Reading the interface between a minibinder and TrbH

The starting design is a 71-residue helical minibinder that lies against the conjugal transfer protein TrbH, from Pasteurellaceae. All structures and effects described here are computed predictions, and none has been confirmed by experiment.

Target sequence: MKKFILSIMCIVLVGCSSKFGNYSNASVDISSAMAQDVTEQLNSFYSPATTLFKFKNSIPPSDHFGLMLQDNLRQKGFAIQLKVVNSNTGNNQDIGLSTLPLSYIVDKLDTKSYRVTVYLPEAIFSRAYSIDEGKFQKIGNWVKGN

Starting binder sequence: SPELEAKLRRLAVWLAALKEVLKTWSDEDVEKKLKYWEFDAKNIDPNDPDAPTAYGYYDVVKAEYERRKAQ

This is the structural model for those sequences.
């Protein structure tokens, strides 16, 4: 039984190698609006003065959401690290900054709806968005999980 | 190149925003941010596409630190 459970766990780990990123093909305008909403949510919980976000997924030029999220966070004064460069200690507490690994998934729920999920060490935030008569709308409140 | 010009314009926007938000930070927070950006600027490959950002952020935060020190 433990051997079968271990094998199942190994299969699940391999099968759960999903990549974070933007899978939505959302337009620049929709992506910008979602990124702005995520930025405001992050700024409500984390201080730009003391926080460094370390992005754990790549952000290709086609990922308008990711590009705008970085842009918005930098405009708030957050420190951003896009790739592991040379300081992979993983501990910026010695210099007074909180380093928070950050990943996201943006997906399309249907022809007029999108979802953003942001993954942080202590929280998972998720929200849906709709395009109603050409107008971007936020659906409900942020859903916090763990 | 138009791509480089667009990148430099975006950086200028980020640096202007940083200058304004720094005015609201404590002396301790400014110093901590200075230590981070000094480390980043010293260790980044000069040919890294993000090197201008690292240097610009270091310069802006250092200028604010020195301004407060002169008061």
């Amino acid at each position: 039984m433990k051997k079968f459970i271990l094998s199942i766990m190994c299969i699940v780990l391999v099968g759960c190698s999903s990549k974070f990123g933007n899978y939505s093909n959302a337009s620049v305008d929709i992506s910008s609006a979602m990124a702005q909403d995520v930025t405001e949510q992050l700024n409500s919980f984390y201080s730009p003065a003391t926080t460094l976000f370390k992005f754990k997924n790549s952000i290709p030029p086609s990922d308008h959401f990711g590009l705008m999220l970085q842009d918005n966070l930098r405009q708030k004064g957050f420190a951003i690290q896009l790739k592991v460069v040379n300081s992979n200690t993983g501990n910026n507490q010695d210099i007074g900054l909180s380093t928070l690994p950050l990943s996201y998934i943006v997906d399309k729920l249907d022809t007029k709806s999108y979802r953003v999920t942001v993954y942080l060490p202590e929280a998972i935030f998720s929200r849906a968005y709709s395009i109603d008569e050409g107008k971007f709308q936020k659906i409900g409140n942020w859903v916090k999980g763990n | 190149s138009p791509e480089l010009e667009a990148k430099l314009r975006r950086l200028a926007v980020w640096l202007a925003a940083l200058k304004e938000v720094l005015k609201t930070w404590s002396d301790e927070d400014v110093e901590k941010k200075l230590k981070y950006w000094e480390f980043d600027a010293k260790n980044i490959d000069p040919n890294d596409p993000d090197a201008p950002t690292a240097y610009g952020y270091y310069d802006v935060v250092k200028a604010e630190y020195e301004r407060r020190k002169a008061q």

The binder's first helix follows a target helix: W14 hydrogen-bonds to target D71 and leans on R74, while binder A17 and V21 meet target Q75 and K76. In the next loop, binder W25 covers target P48, A49 and G77. From the second helix, binder K33 hydrogen-bonds to the backbone of target P48 and G77, and Y36 rests against target L52, I95 and L97. Each round makes substitutions in the incumbent, the best design up to that point.

Problem: Should I expect W25R to boost binding?

Solution: No, expect a steep decline. The binder's loop tryptophan lies over target P48, A49 and G77, a patch with no charged side chain. Arginine probably suits it poorly, although the variant cannot be placed reliably enough to show new contacts.

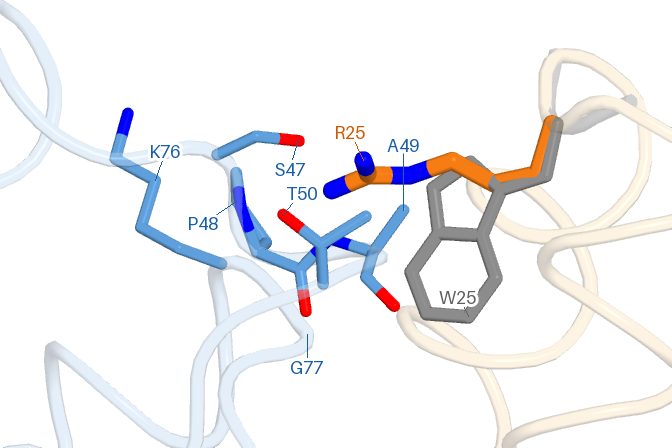
W25R laid onto the earlier pose near target P48, A49 and G77, with the old side chain gray, the new one orange and target residues blue. Here and below, any dashes link polar atoms that lie close in one sampled model; the text follows the consensus of the predictions, so the two can differ.

Problem: Would K7A strengthen how the binder grips the target?

Solution: Yes, the predicted grip is stronger. Neither lysine nor alanine at this first-helix position keeps in contact with the target, though binder K33 newly touches target A49. Alanine favors helices and may steady the binder, but the contacts offer no direct explanation. K7A is carried forward.

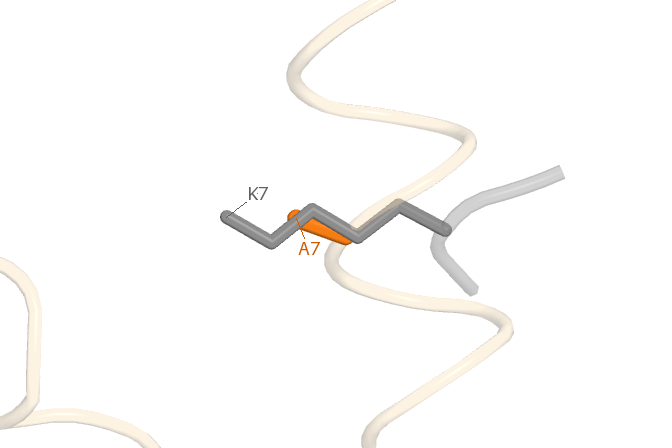
K7A, with no target residue close enough to draw.

Problem: Relative to the incumbent, would K35M with N43T be expected to raise or lower binding?

Solution: Lower it, most likely. In the binder's second helix, methionine 35 rests on target I95 just as lysine did. Binder N43 has a backbone hydrogen bond to target N88, whereas threonine makes no lasting contact. Losing that bond may be the cost, but the substitutions are not tested separately.

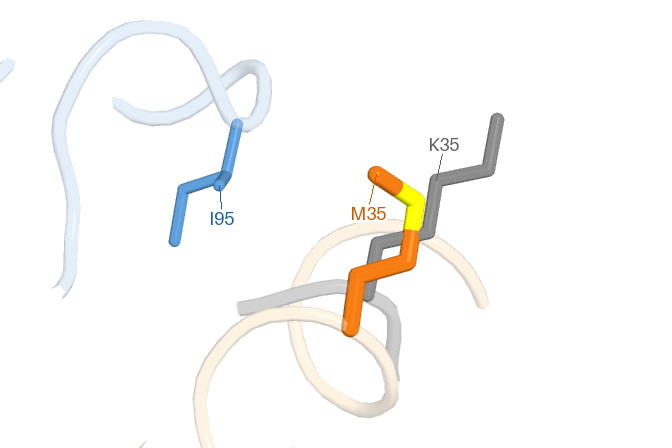
K35M beside target I95.

Problem: Does the A17S variant gain or lose affinity for the target?

Solution: It is predicted to lose a great deal. Binder A17 sits against target Q75 where the two helices meet, and with serine the complex becomes uncertain. A plausible reading is that this spot prefers a nonpolar surface to a small polar group.

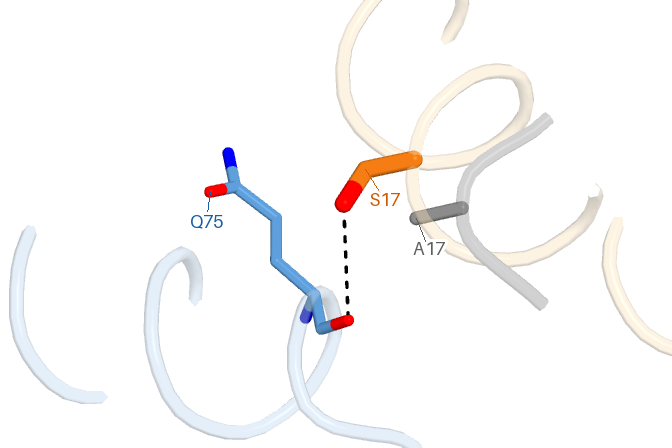
A17S beside target Q75.

Problem: Rate K33E with Y57I as positive, negative or null for affinity.

Solution: Strongly negative, most likely. Binder K33 bonds to the backbone of target P48 and G77, while Y57, in the third helix, only grazes target R74. No dependable arrangement emerges for the variant. Glutamate cannot donate hydrogen bonds to backbone carbonyls and may be repelled by them, though Y57I could share the blame.

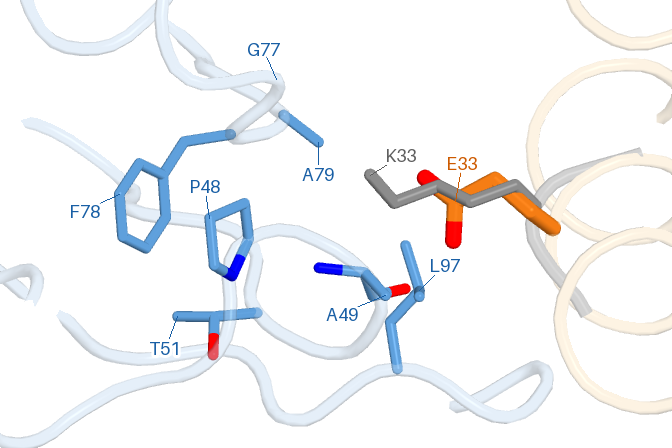
K33E laid onto the earlier pose near target P48, A49, G77 and L97.

Problem: How does D45E with D48Y change affinity?

Solution: It probably lowers it sharply. Both aspartates sit in a binder loop and brush target N86, with D48 also near target N88. Their replacements hold no contact, while binder Y36 picks up target N92. Such faint contacts hardly explain so large a drop; the aspartates may help shape their own loop.

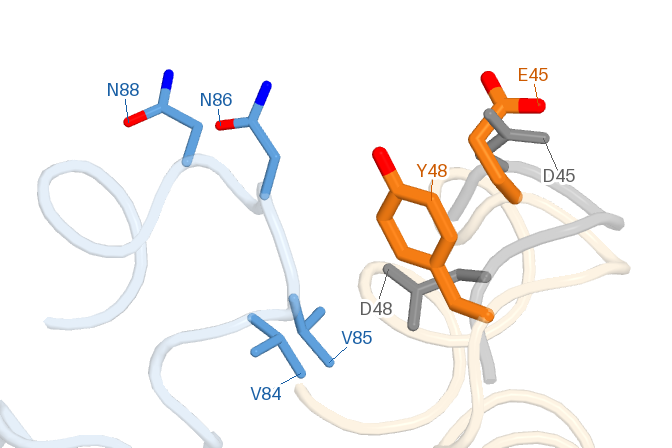
D45E and D48Y near target V84, V85, N86 and N88.

Problem: Should I expect T24S with D40L to boost binding?

Solution: Yes, a large boost is likely. Position 24, ending the first helix, stays clear of the target either way. In the second helix, D40 only skims target N88, but leucine settles against target V85. The binder shifts, bringing its I44 and D48 onto target V84 and its D50 onto target L82. Binder W25 and K33 let go of target G77, and K33 of target A49 too. Trading a charge for a hydrophobic side chain beside this greasy stretch is an attractive explanation, though T24S may contribute. Both are carried forward.

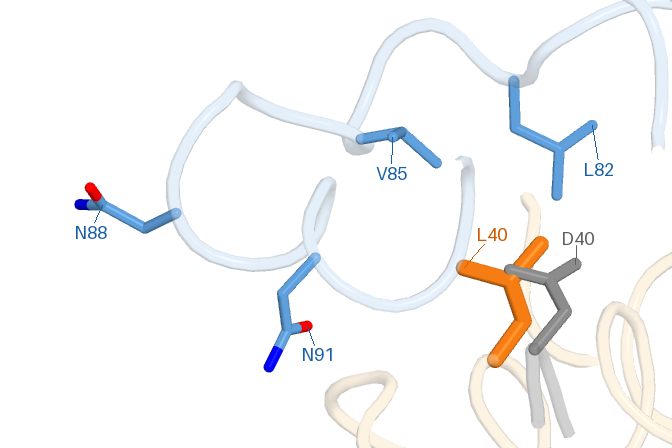
D40L near target L82, V85, N88 and N91.

Problem: Would F39E tighten the binder's grip?

Solution: No, predicted binding stays roughly where it was. Neither residue at this second-helix position engages the target consistently. Binder K32, Y36 and L40 gain contacts with target I95, N92 and L82, respectively, to no net benefit. The incumbent stands.

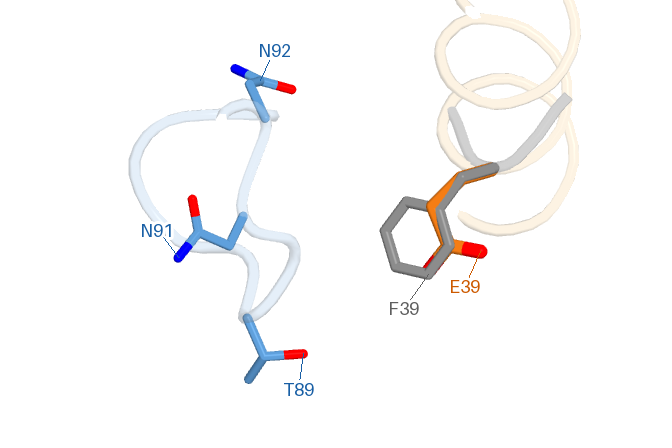
F39E near target T89, N91 and N92.

Problem: Would F39S be expected to raise or lower binding relative to the incumbent?

Solution: Neither; it would likely leave binding unchanged. Serine, like phenylalanine, finds no regular partner, while binder Y36 and L40 again reach target N92 and L82. In this pose the ring seems dispensable. F39 stays.

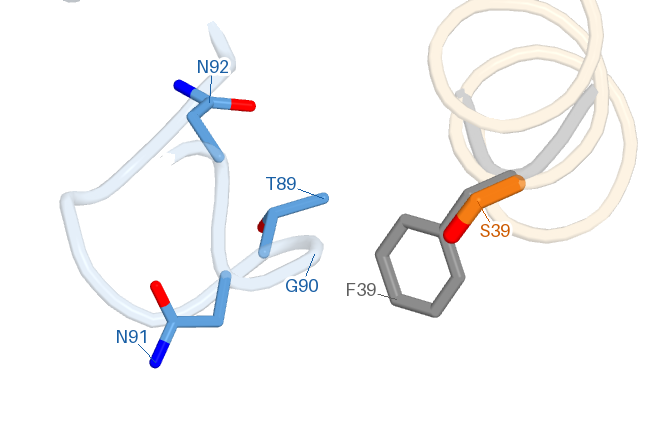
F39S near target T89, G90, N91 and N92.

Problem: Tell me whether the variant with I44V and A54M gains or loses affinity.

Solution: It loses predicted affinity heavily. The binder's loop residue I44 leans on target V84, and A54, in the third helix, just reaches target L82. The variant has no trustworthy placement. Valine may fall short of its partner, or methionine may crowd a tight space; the pair cannot be untangled.

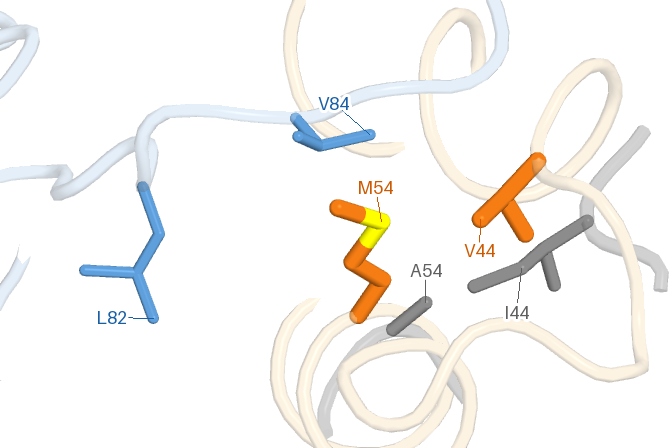
I44V and A54M near target L82 and V84.

Problem: Is K35S with F39K positive, negative or null for affinity?

Solution: Null, most likely. Binder position 35 grazes target I95 as either lysine or serine, and position 39 remains unengaged. Binder L40 adds a contact with target L82. Both substituted sites appear peripheral in this pose, and the incumbent is retained.

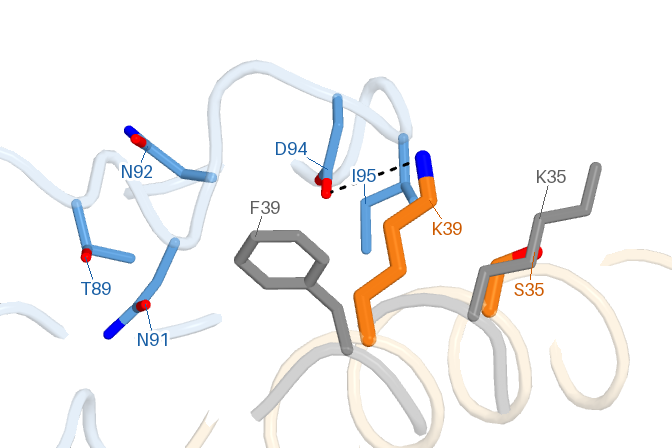
K35S and F39K near target N91, N92, D94 and I95.

Problem: How does K33D with F39W change affinity?

Solution: It probably lowers it greatly. Binder K33 bonds to the backbone of target P48 and touches target L97, while F39 has no fixed partner. The variant's position is unresolved. Since position 39 has tolerated varied residues, suspicion falls on a second acid at 33, although the bulky tryptophan is untested alone.

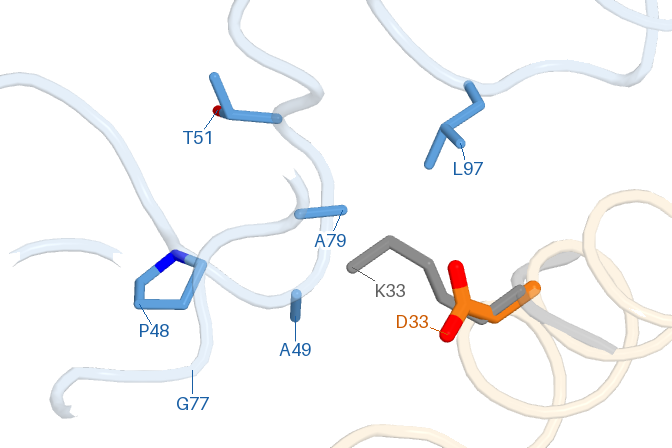
K33D laid onto the earlier pose near target P48, A49, G77 and L97.

Problem: Should I expect W25M with K33M to boost binding?

Solution: Yes, a boost is likely. Methionine 25 keeps tryptophan's contact with target P48 but not A49. Methionine 33 gives up lysine's hydrogen bond and its contact with target L97, and lies across target P48, A49 and G77. The binder moves: its V21 meets target K76, and its K35 and Y36 bond to the backbone of target D94 and P48, respectively. Binder V13, K32 and Y36 lose target Q75, G96 and L52. Flexible, nonpolar side chains may fit this patch well, but the credit belongs to the pair. Both are carried forward.

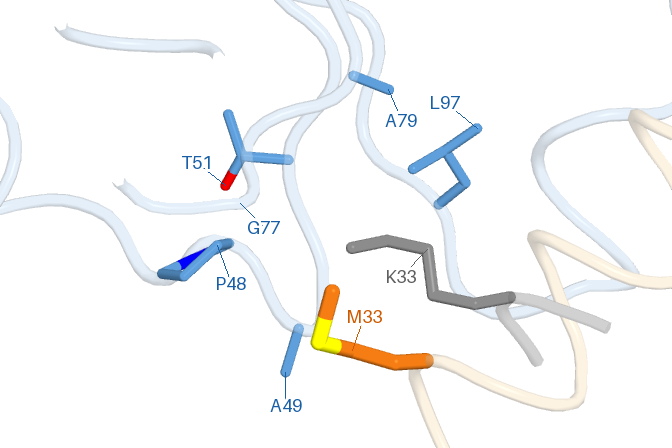
K33M near target P48, A49, G77 and L97.

Problem: Would M33L with F39E strengthen the binder's hold?

Solution: No, the modelled hold weakens severely. Binder M33 spans target P48, A49 and G77, and F39 now rests on target I95. The variant finds no convincing fit. Branched leucine may not follow methionine's path, and glutamate, harmless before, now replaces a hydrophobic contact. Either could be responsible.

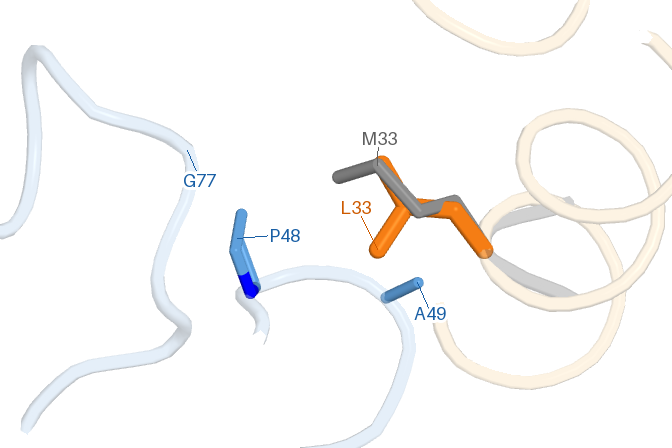
M33L laid onto the earlier pose near target P48, A49 and G77.

Problem: Relative to the incumbent, would Y36D with F39E be expected to raise or lower binding?

Solution: Lower it by a wide margin, most likely. Binder Y36 bonds to the backbone of target P48 and nestles among target A49, I95 and L97, with binder F39 also on I95. How the variant sits is unclear. Two acids facing this hydrophobic surface would plausibly be costly, though neither is isolated here.

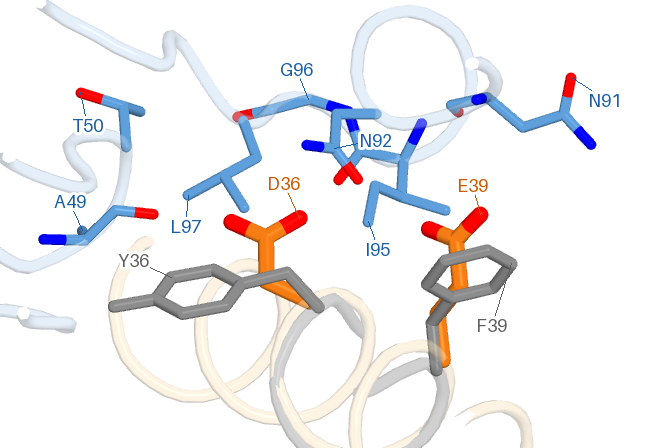
Y36D and F39E laid onto the earlier pose near target A49, I95 and L97.

Problem: Does the variant with A17Y and Y36L gain or lose affinity?

Solution: Neither; predicted affinity is about unchanged. Tyrosine 17 meets target Q75 as alanine did, so the site has room for a ring. Leucine 36 keeps target L97 and adds T50, but loses A49, I95 and the bond to P48. Binder K32 also gains target T50, while binder K35 loses its bond to target D94. Nonpolar contact may suffice at both sites, or the effects may cancel. Neither substitution is kept.

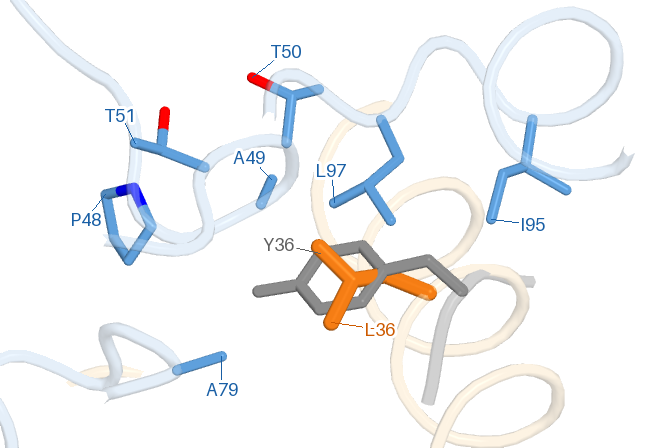
Y36L near target P48, A49, T50, I95 and L97.

Problem: Rate L40W as positive, negative or null for affinity.

Solution: Negative, most likely. Binder L40 now touches target L97, whereas tryptophan reaches target L82 and V84, and the binder slides. Its V13 regains target Q75 and its V21 trades target K76 for P48 and A49, while binder D29 loses A49 and M33 loses P48. The larger ring seems to push the binder out of a better fit.

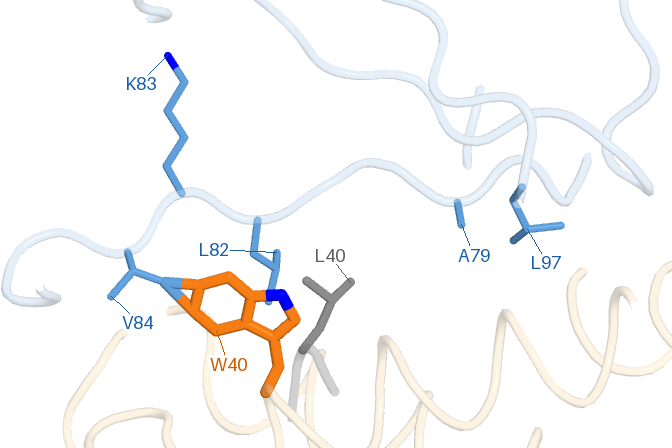
L40W near target A79, L82, V84 and L97.

The best design overall carries K7A, T24S, W25M, K33M and D40L. Its predicted binding is far better than that of the start, and its interface is modelled with confidence.

Final binder sequence: SPELEAALRRLAVWLAALKEVLKSMSDEDVEKMLKYWEFLAKNIDPNDPDAPTAYGYYDVVKAEYERRKAQ

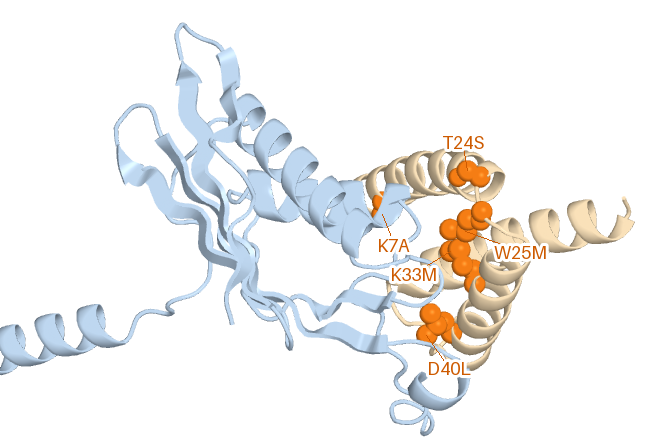
The final complex, with the target pale blue, the binder pale orange and side chains that differ from the start as orange spheres.

The predictions favor a largely nonpolar face over target P48, A49 and G77, supplied by methionines at binder positions 25 and 33. Beside it, target I95 and L97 take hydrophobic partners: binder Y36, F39 and L40. Leucine is tolerated at 36 when paired with A17Y, and at 40 it is preferred to tryptophan. Along the target helix, the favored design keeps binder W14 on D71 and R74, a nonpolar surface at 17 against Q75, and V21 on K76. Binder W37 adds contact with target A79 and L82, and binder K35, Y36 and Y57 hydrogen-bond to the target backbone, though not all these roles are tested individually.

The predictions disfavor arginine at binder position 25 and serine at 17. They also warn, through paired substitutions only, against acids at 33 or 36, against combining M33L with F39E, and against altering the loop and third-helix residues near target L82 to N88. A position that looks free in one pose, as 39 does, deserves a fresh look whenever the binder shifts.